# Fitting a minibinder to the helices of a DUF86 protein

A protein surface that mixes hydrocarbon with charge asks two things of a binder: cover the nonpolar groups, and avoid cutting charged groups off from water without offering them a partner. The largely helical site on this DUF86 domain-containing protein from Bacillota poses that problem for a 66-residue minibinder.

Target sequence: MIIDDIIVNKIQVIERCLKRIDEEYEQNPKNLLNYTKQDSIILNLQRAIEAAIDIAIHLCAVFKFGVPQSSREAFDLLEEKNIVSKELAKRLKAMVGFRNIVVHDYQAINLEILKNIIEKNLSDFLEFKDAVLNFLQKRS

Starting binder: MIEEGDRLLRTIRSFGGKNAELAKQLQKFLDEARAAEPGSPEYKRAINNIADTIDAWNEFVAPENQ

Computed backbone of the complex, before any changes:
């Protein structure tokens, strides 16, 4: 089944993005004042959530959960099928919202929000990875 | 969703300056939703943008989460 190759690739993207964010941040909020590091962190967050969305859409297509009309709906379908918890789906949809806000508000990044995401919410991507892998393991 | 967006907009403005750009963006989405024909692609996009803003606010922006 080809689902594993596509899923593995996107998980690797997520993990690489999280590693790059950690490398740029170095557990030091002052690094967010460096525009080069800030841009790298924001780009990698954007890529991580995009990879998570791609996984969700791929699962919906392969397992015929439905055709999501938005990124938000893709995570709703995974919640409906009990692949992700209600709480995880909520946090992932909020990350989609953050990415969309950043894209629309090119003049201002709220650095406190970015700091909080880096320090508290990167694990949401790892929780998503584990949920996807657990779902796929159960079918084997 | 428009009603929920209007309430959030009032909340954001009550906190003052650091969220002014978010309030401006949300106001734009609300204006777009009101101007669009219900059911149109433009309306659906505006509604989704409002929902995205509410979700991001609740998880990442609201003072109890900062």
């Amino acid at each position: 089944m080809i689902i594993d190759d596509i899923i593995v690739n996107k998980i690797q993207v997520i993990e690489r993005c999280l590693k790059r964010i950690d490398e740029e941040y170095e557990q030091n909020p002052k690094n967010l004042l460096n525009y080069t590091k800030q841009d790298s962190i924001i780009l990698n967050l954007q890529r991580a959530i995009e990879a998570a969305i791609d996984i969700a859409i791929h699962l919906c297509a392969v397992f015929k959960f439905g055709v999501p009309q938005s990124s938000r709906e893709a995570f709703d379908l995974l919640e409906e099928k009990n692949i992700v918890s209600k709480e995880l789906a909520k946090r992932l949809k909020a990350m989609v919202g953050f990415r969309n806000i950043v894209v629309h508000d090119y003049q201002a990044i709220n650095l406190e929000i970015l700091k909080n995401i880096i320090e508290k919410n990167l694990s949401d991507f790892l929780e998503f990875k584990d949920a996807v892998l657990n779902f796929l393991q159960k079918r084997s | 969703m428009i009603e929920e967006g209007d309430r959030l907009l009032r909340t954001i403005r009550s906190f003052g300056g650091k969220n002014a750009e978010l309030a401006k963006q949300l106001q734009k989405f609300l204006d777009e939703a009101r101007a669009a024909e219900p059911g149109s692609p433009e309306y659906k996009r505006a509604i989704n943008n409002i929902a995205d803003t509410i979700d991001a606010w609740n998880e990442f922006v609201a003072p109890e989460n900062q």

Every structure here is modeled, and every verdict on binding is a prediction from that modeled interface, not a measurement. Each mutant is compared with the parent sequence, meaning the best design up to that point. Replacements are always in the binder, and target residues are labeled as such.

## Q25L

Q25L is far more likely to bind than the starting design, by the model. With glutamine at this helix 2 position, the binder cannot be placed reliably. With leucine it settles onto the target, and L25 rests against target I101, H104 and D105. A nonpolar side chain probably covers the isoleucine and the histidine ring at less cost than an amide that must shed water. This mutant becomes the parent sequence.

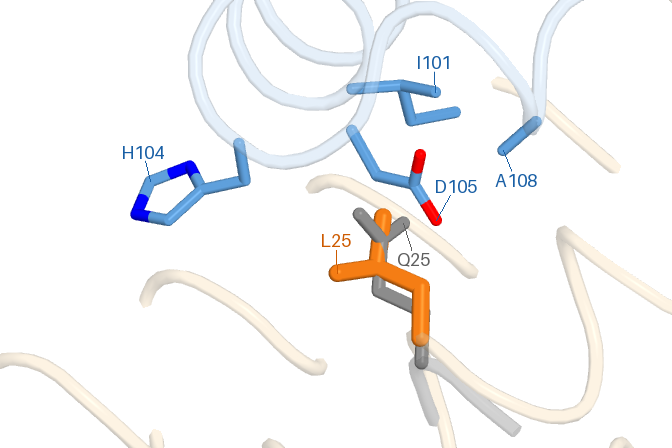
Q25L, with the old side chain in gray, the new one in orange, and target I101, H104, D105 and A108 in blue. These views use one predicted model apiece and draw its polar contacts as dashes; only those that persist from model to model count as bonds in the text.

## D52N and A56S

Together, D52N and A56S bring a large predicted loss. On helix 3, D52 forms a salt bridge with target R72, which neutral asparagine reduces to a hydrogen bond. A56 lies against target G97, and serine keeps that contact while adding a hydroxyl. Weaker charge pairing or a polar group in a tight space could be responsible, but the pair does not separate them.

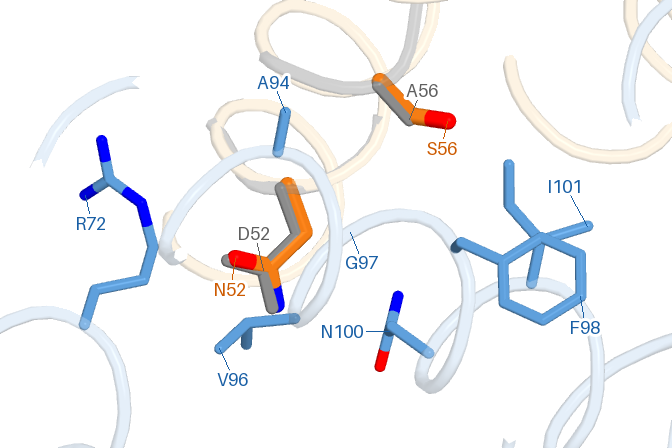
D52N and A56S near target R72, G97 and N100.

## L22P and E59D

The mutant carrying L22P and E59D scores far below the parent sequence. L22 ordinarily touches target I101 and A108, while E59 lies along target R91 and A94. After the replacements, the model finds no dependable arrangement for the complex. Proline may disrupt helix 2, though the shorter acid on helix 3 could contribute.

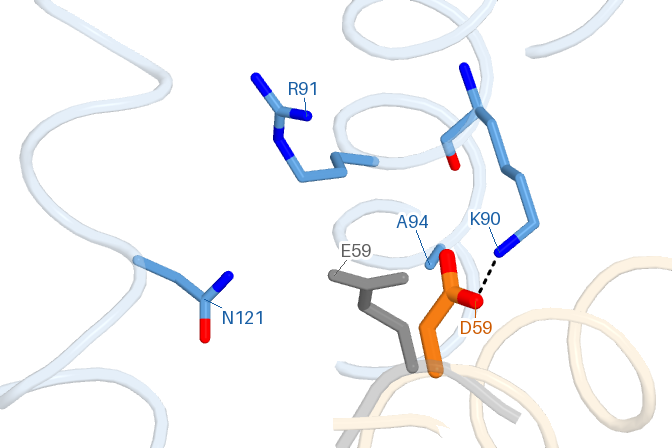
E59D beside target K90, R91, A94 and N121.

## N49E and V61P

Combining N49E with V61P is expected to reduce affinity sharply. N49 donates or accepts a hydrogen bond at target N100, whereas glutamate only grazes target H104. Farther along helix 3, valine's packing against target I113 dwindles to proline's faint contact with target I113 and N116. Both losses are plausible causes, as is proline's strain on a helix.

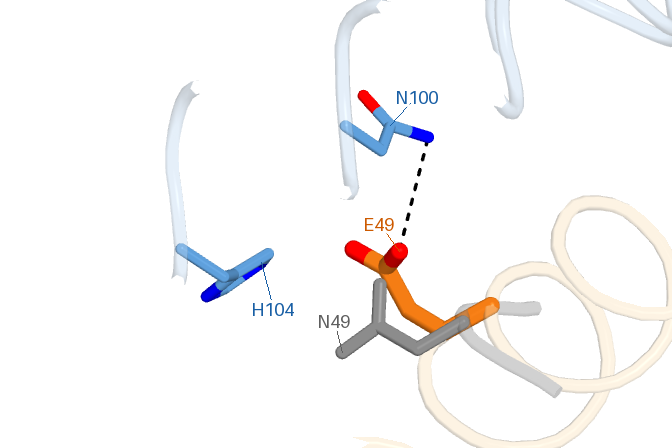
N49E with target N100 and H104.

## N49D

N49D scores about level with the parent sequence. Aspartate is nearly the same size as asparagine and keeps the hydrogen bond to target N100. The position appears to tolerate a negative charge when the reach is unchanged. With no predicted advantage, the replacement is not carried forward.

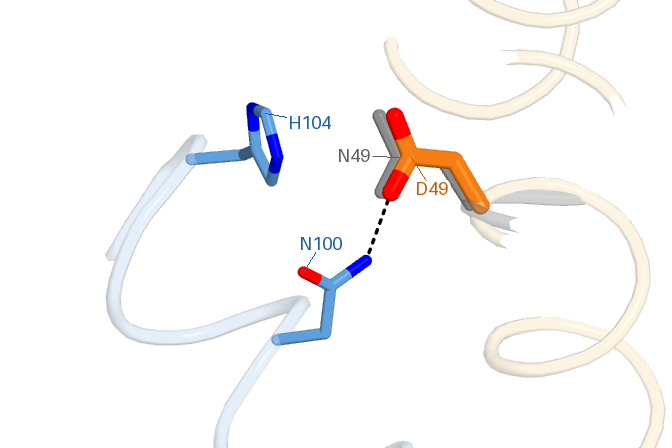
N49D next to target N100 and H104.

## N19S and E21F

With N19S and E21F, the design is much less likely to bind, by the model. In the parent sequence, N19 hydrogen-bonds to target N110, and E21 lies against target Q107 and A108. The mutant has no reliable placement, so there are no new contacts to show which helix 2 replacement does the damage.

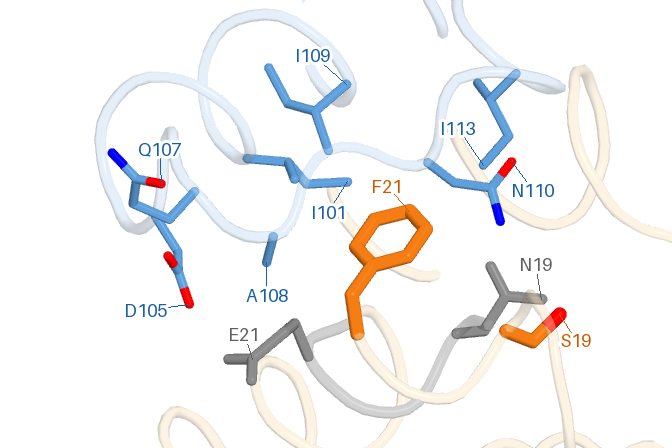
N19S and E21F near target D105, Q107, A108 and N110.

## A51L and F60T

A51L plus F60T gives a predicted loss. Leucine makes fuller contact with target R72 than alanine does, but threonine gives up much of the ring's reach. F60 nestles among target A94, M95, F98, I117 and N121. T60 retains only the packing against target I117 and a backbone hydrogen bond to target N116. Uncovering that largely nonpolar patch probably outweighs the additions, which include a salt bridge from binder E59 to target K90.

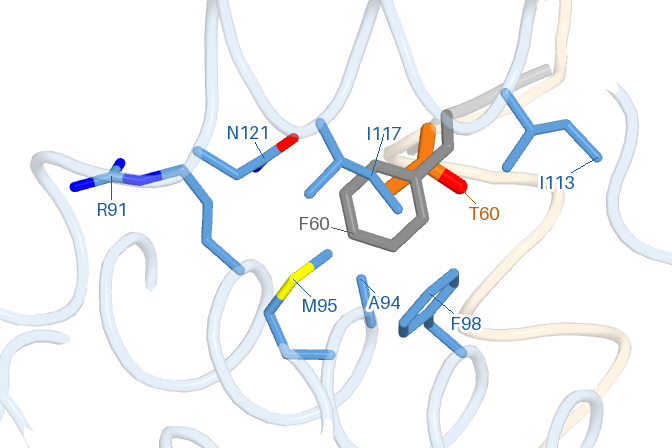
F60T among target A94, M95, F98, I117 and N121.

## F29L

On its own, F29L scores far below the parent sequence. The phenylalanine on helix 2 leans against target H104, while leucine makes no lasting contact with the target. Nearby, binder L22 loses target A108 and binder L25 loses target D105. Hydrophobic character alone seems insufficient here: the ring's reach and flat shape may both cover the histidine and help seat the helix.

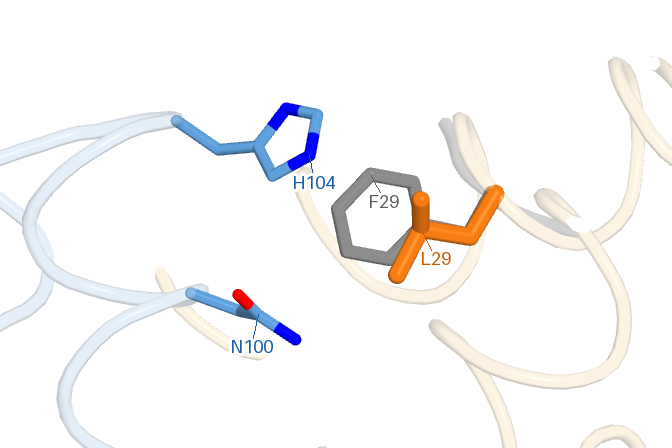
F29L shown with target N100 and H104.

## D55N and A56S

A large predicted loss follows from D55N with A56S. D55, like D52, forms a salt bridge with target R72, but asparagine merely brushes that arginine and target K93 and A94. Serine still meets target G97, and binder F60 slips away from target F98. The missing charge is a reasonable suspect. However, A56S accompanies both aspartate-to-asparagine replacements and could account for much of either result.

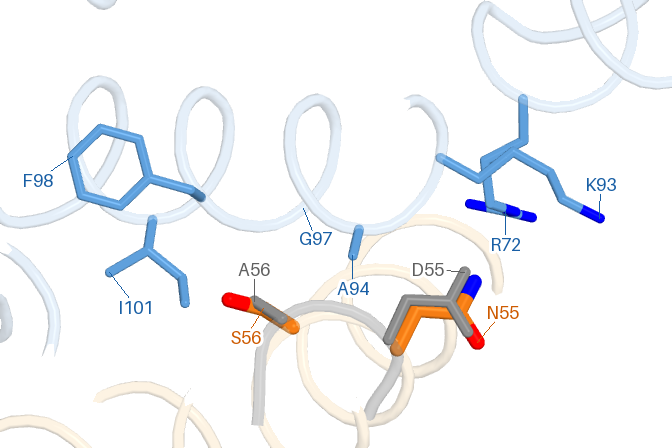
D55N and A56S near target R72, K93, A94 and G97.

## N19Y and D52G

Pairing N19Y with D52G leaves predicted affinity essentially unchanged. Tyrosine gives up the hydrogen bond to target N110, and glycine removes a salt bridge to target R72. Binder N49 also loses its bond to target N100. The contacts do not explain why this costs so little, although one replacement might offset the other. The parent sequence stays as it is.

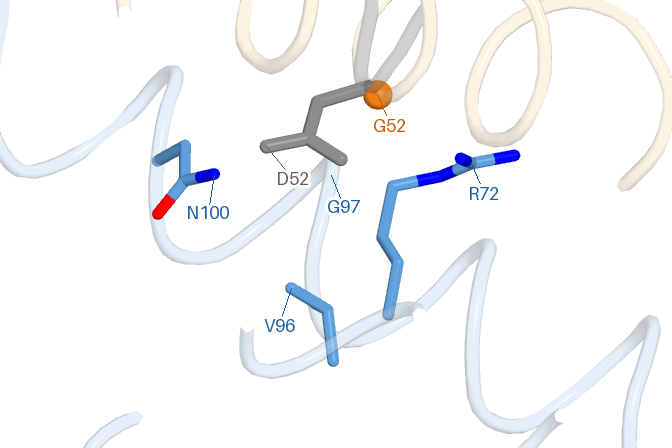
D52G opposite target R72, V96, G97 and N100.

## F29Q and N48Y

F29Q and N48Y together are expected to reduce affinity greatly. N48 only skims target S70 and R72, whereas tyrosine lies against target Q69, S70 and E73 and hydrogen-bonds to the last. Meanwhile, binder positions 29 and 25 both lose their contact with target H104. Given F29L, removing the ring is the likelier cause, and the new tyrosine contacts do not rescue the mutant.

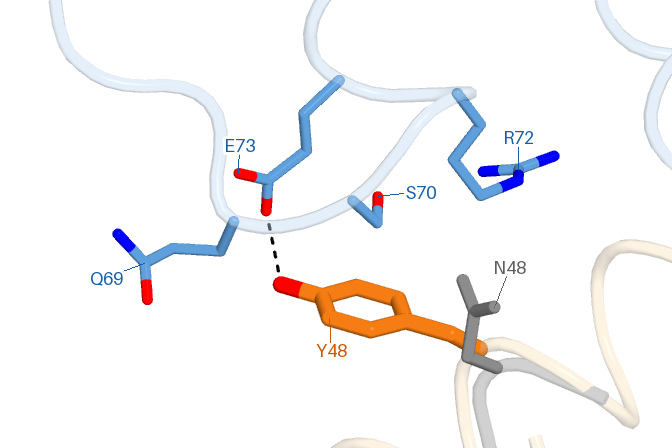
N48Y alongside target Q69, S70, R72 and E73.

## N19R and N48Q

The N19R and N48Q mutant is less likely to bind, by the model. Arginine trades the hydrogen bond to target N110 for a glancing touch. Position 48 stays at the fringe, shifting from faint contact with target S70 and R72 to faint contact with target Q69 and S70. The result may reflect a bond lost with nothing substantial in return.

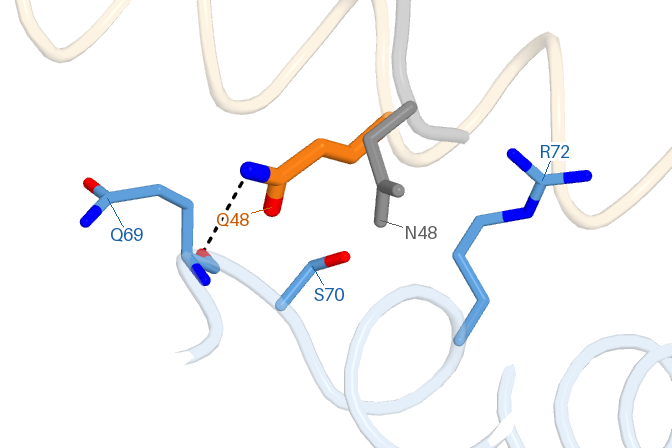
N48Q near target Q69, S70 and R72.

## N49Q

N49Q scores below the parent sequence. Glutamine carries the same amide one carbon farther out, and its hydrogen bond goes to target H104 instead of target N100. Along the same helix, binder E59 loses target R91 and binder F60 loses its backbone bond to target N116. Taken with N49D and the N49E pair, this suggests that length matters more than charge here.

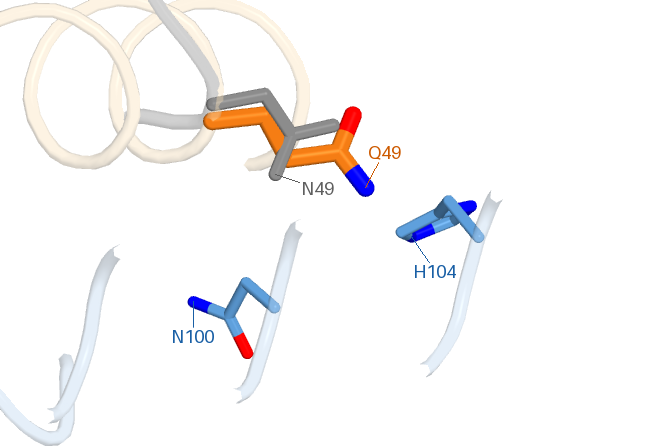
N49Q beside target N100 and H104.

## E21Y

E21Y produces neither a predicted gain nor a loss. Glutamate sits close to the like charge of target D105. Tyrosine removes that pairing and keeps the contacts with target Q107 and A108, but finds no new partner. Relieving the repulsion this way is apparently not enough, and E21 stays. The result also suggests that an aromatic ring here does not by itself explain the N19S and E21F outcome.

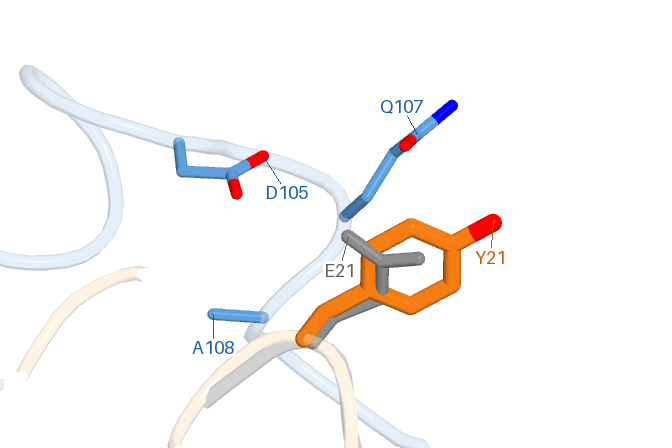
E21Y with target D105, Q107 and A108.

## E21R and E64L

E21R with E64L is expected to enhance affinity. Arginine turns the like-charge encounter with target D105 into a salt bridge while still lying against target Q107 and A108. Near the end of helix 3, E64 has no consistent partner, whereas leucine meets target E112, I113 and N116. Charge matching and extra nonpolar coverage could both help, and neither is tested alone. Both join Q25L in the parent sequence.

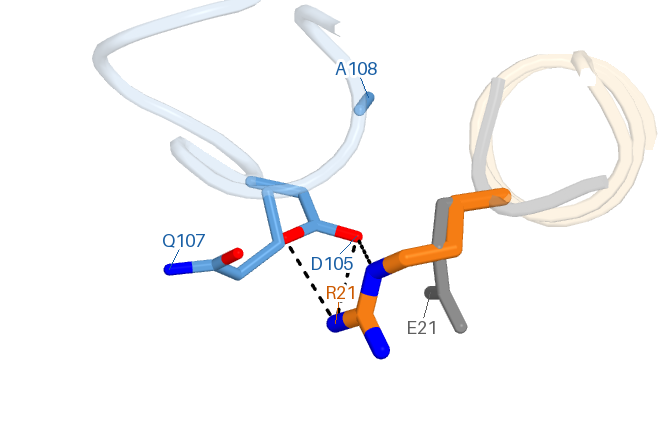
E21R next to target D105, Q107 and A108.

## F29Y

Against the updated parent sequence, F29Y is a predicted loss. Tyrosine still rests on target H104, but the bonding at target N100 changes: binder N49 loses its hydrogen bond, and binder D52 exchanges packing for one. The added hydroxyl may disturb the local fit, so keeping a ring is not sufficient.

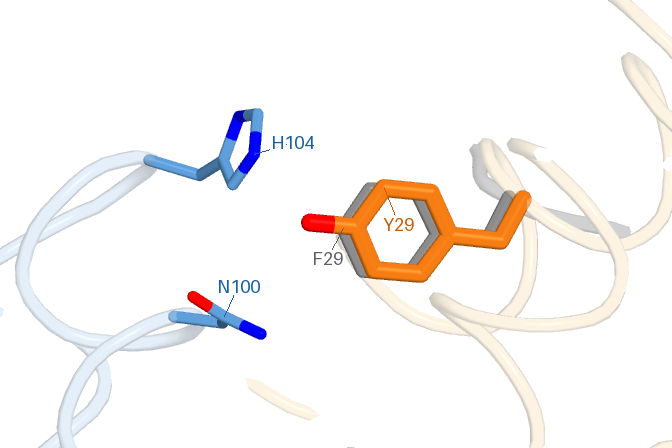
F29Y near target N100 and H104.

## K28G

K28G is about as likely to bind as the parent sequence, by the model. This helix 2 lysine only grazes target H104, and glycine makes no persistent contact. The side chain seems to contribute little to the interface, unlike its neighbor F29. The replacement is not kept.

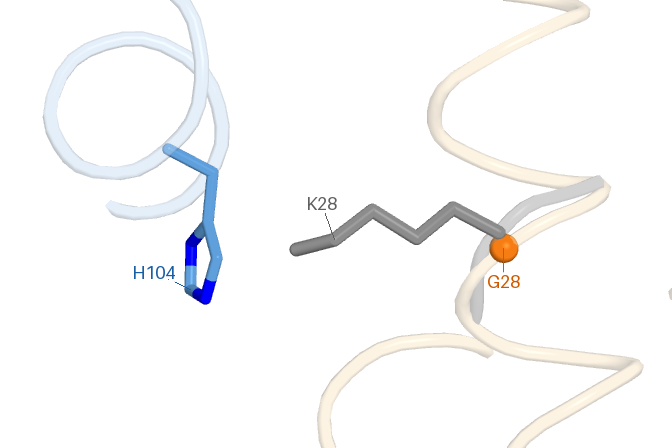
K28G shown with target H104.

## N19Y

By itself, N19Y scores above the parent sequence. Asparagine's hydrogen bond to target N110 gives way to one with target E112, and the ring lies against target I113. Supplying both a polar bond and nonpolar contact probably explains the predicted gain. Y19 makes neither contact in the earlier mutant that has D52G and lacks E21R and E64L, so its fit appears to depend on its surroundings. N19Y is carried forward.

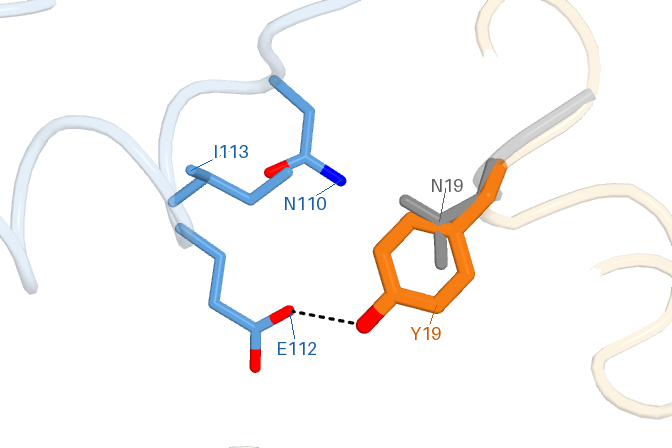
N19Y among target N110, E112 and I113.

## The resulting design

The best design overall combines N19Y, E21R, Q25L and E64L. It scores far above the start, and the model places it on the target with confidence.

Final binder: MIEEGDRLLRTIRSFGGKYARLAKLLQKFLDEARAAEPGSPEYKRAINNIADTIDAWNEFVAPLNQ

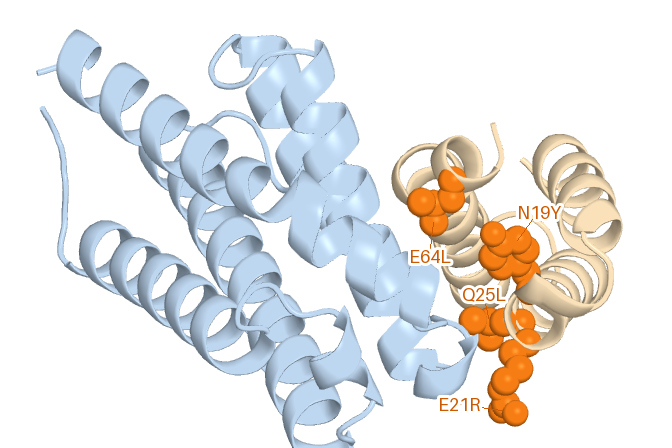
The whole final complex, with the target in pale blue, the binder in pale orange and the side chains changed by N19Y, E21R, Q25L and E64L as orange spheres.

## What this target wants from a binder

On helix 2, the predictions favor nonpolar coverage of target I101 and H104. Leucine at 25 and phenylalanine at 29 have the clearest support from single replacements, with L22 packing beside them. Tyrosine at 19 is favored when it can reach target E112 and I113. Arginine at 21, facing target D105, is favored jointly with leucine at 64 on helix 3.

Elsewhere on helix 3, the modeled interface uses a short hydrogen-bonding side chain at 49, either asparagine or aspartate, for target N100. It also has a large ring at 60, alanine at 56 against target G97, and acids at 52 and 55 around target R72. Evidence for those four comes only from paired replacements, and D52 can be removed without a net predicted loss when N19Y accompanies it.

The predictions argue against glutamine at 25, longer side chains at 49, and even conservative replacements of F29. Paired mutants add reasons for caution about serine at 56 and proline within either helix. New contacts at the edge, such as those from position 48, are not expected to make up for uncovering target H104.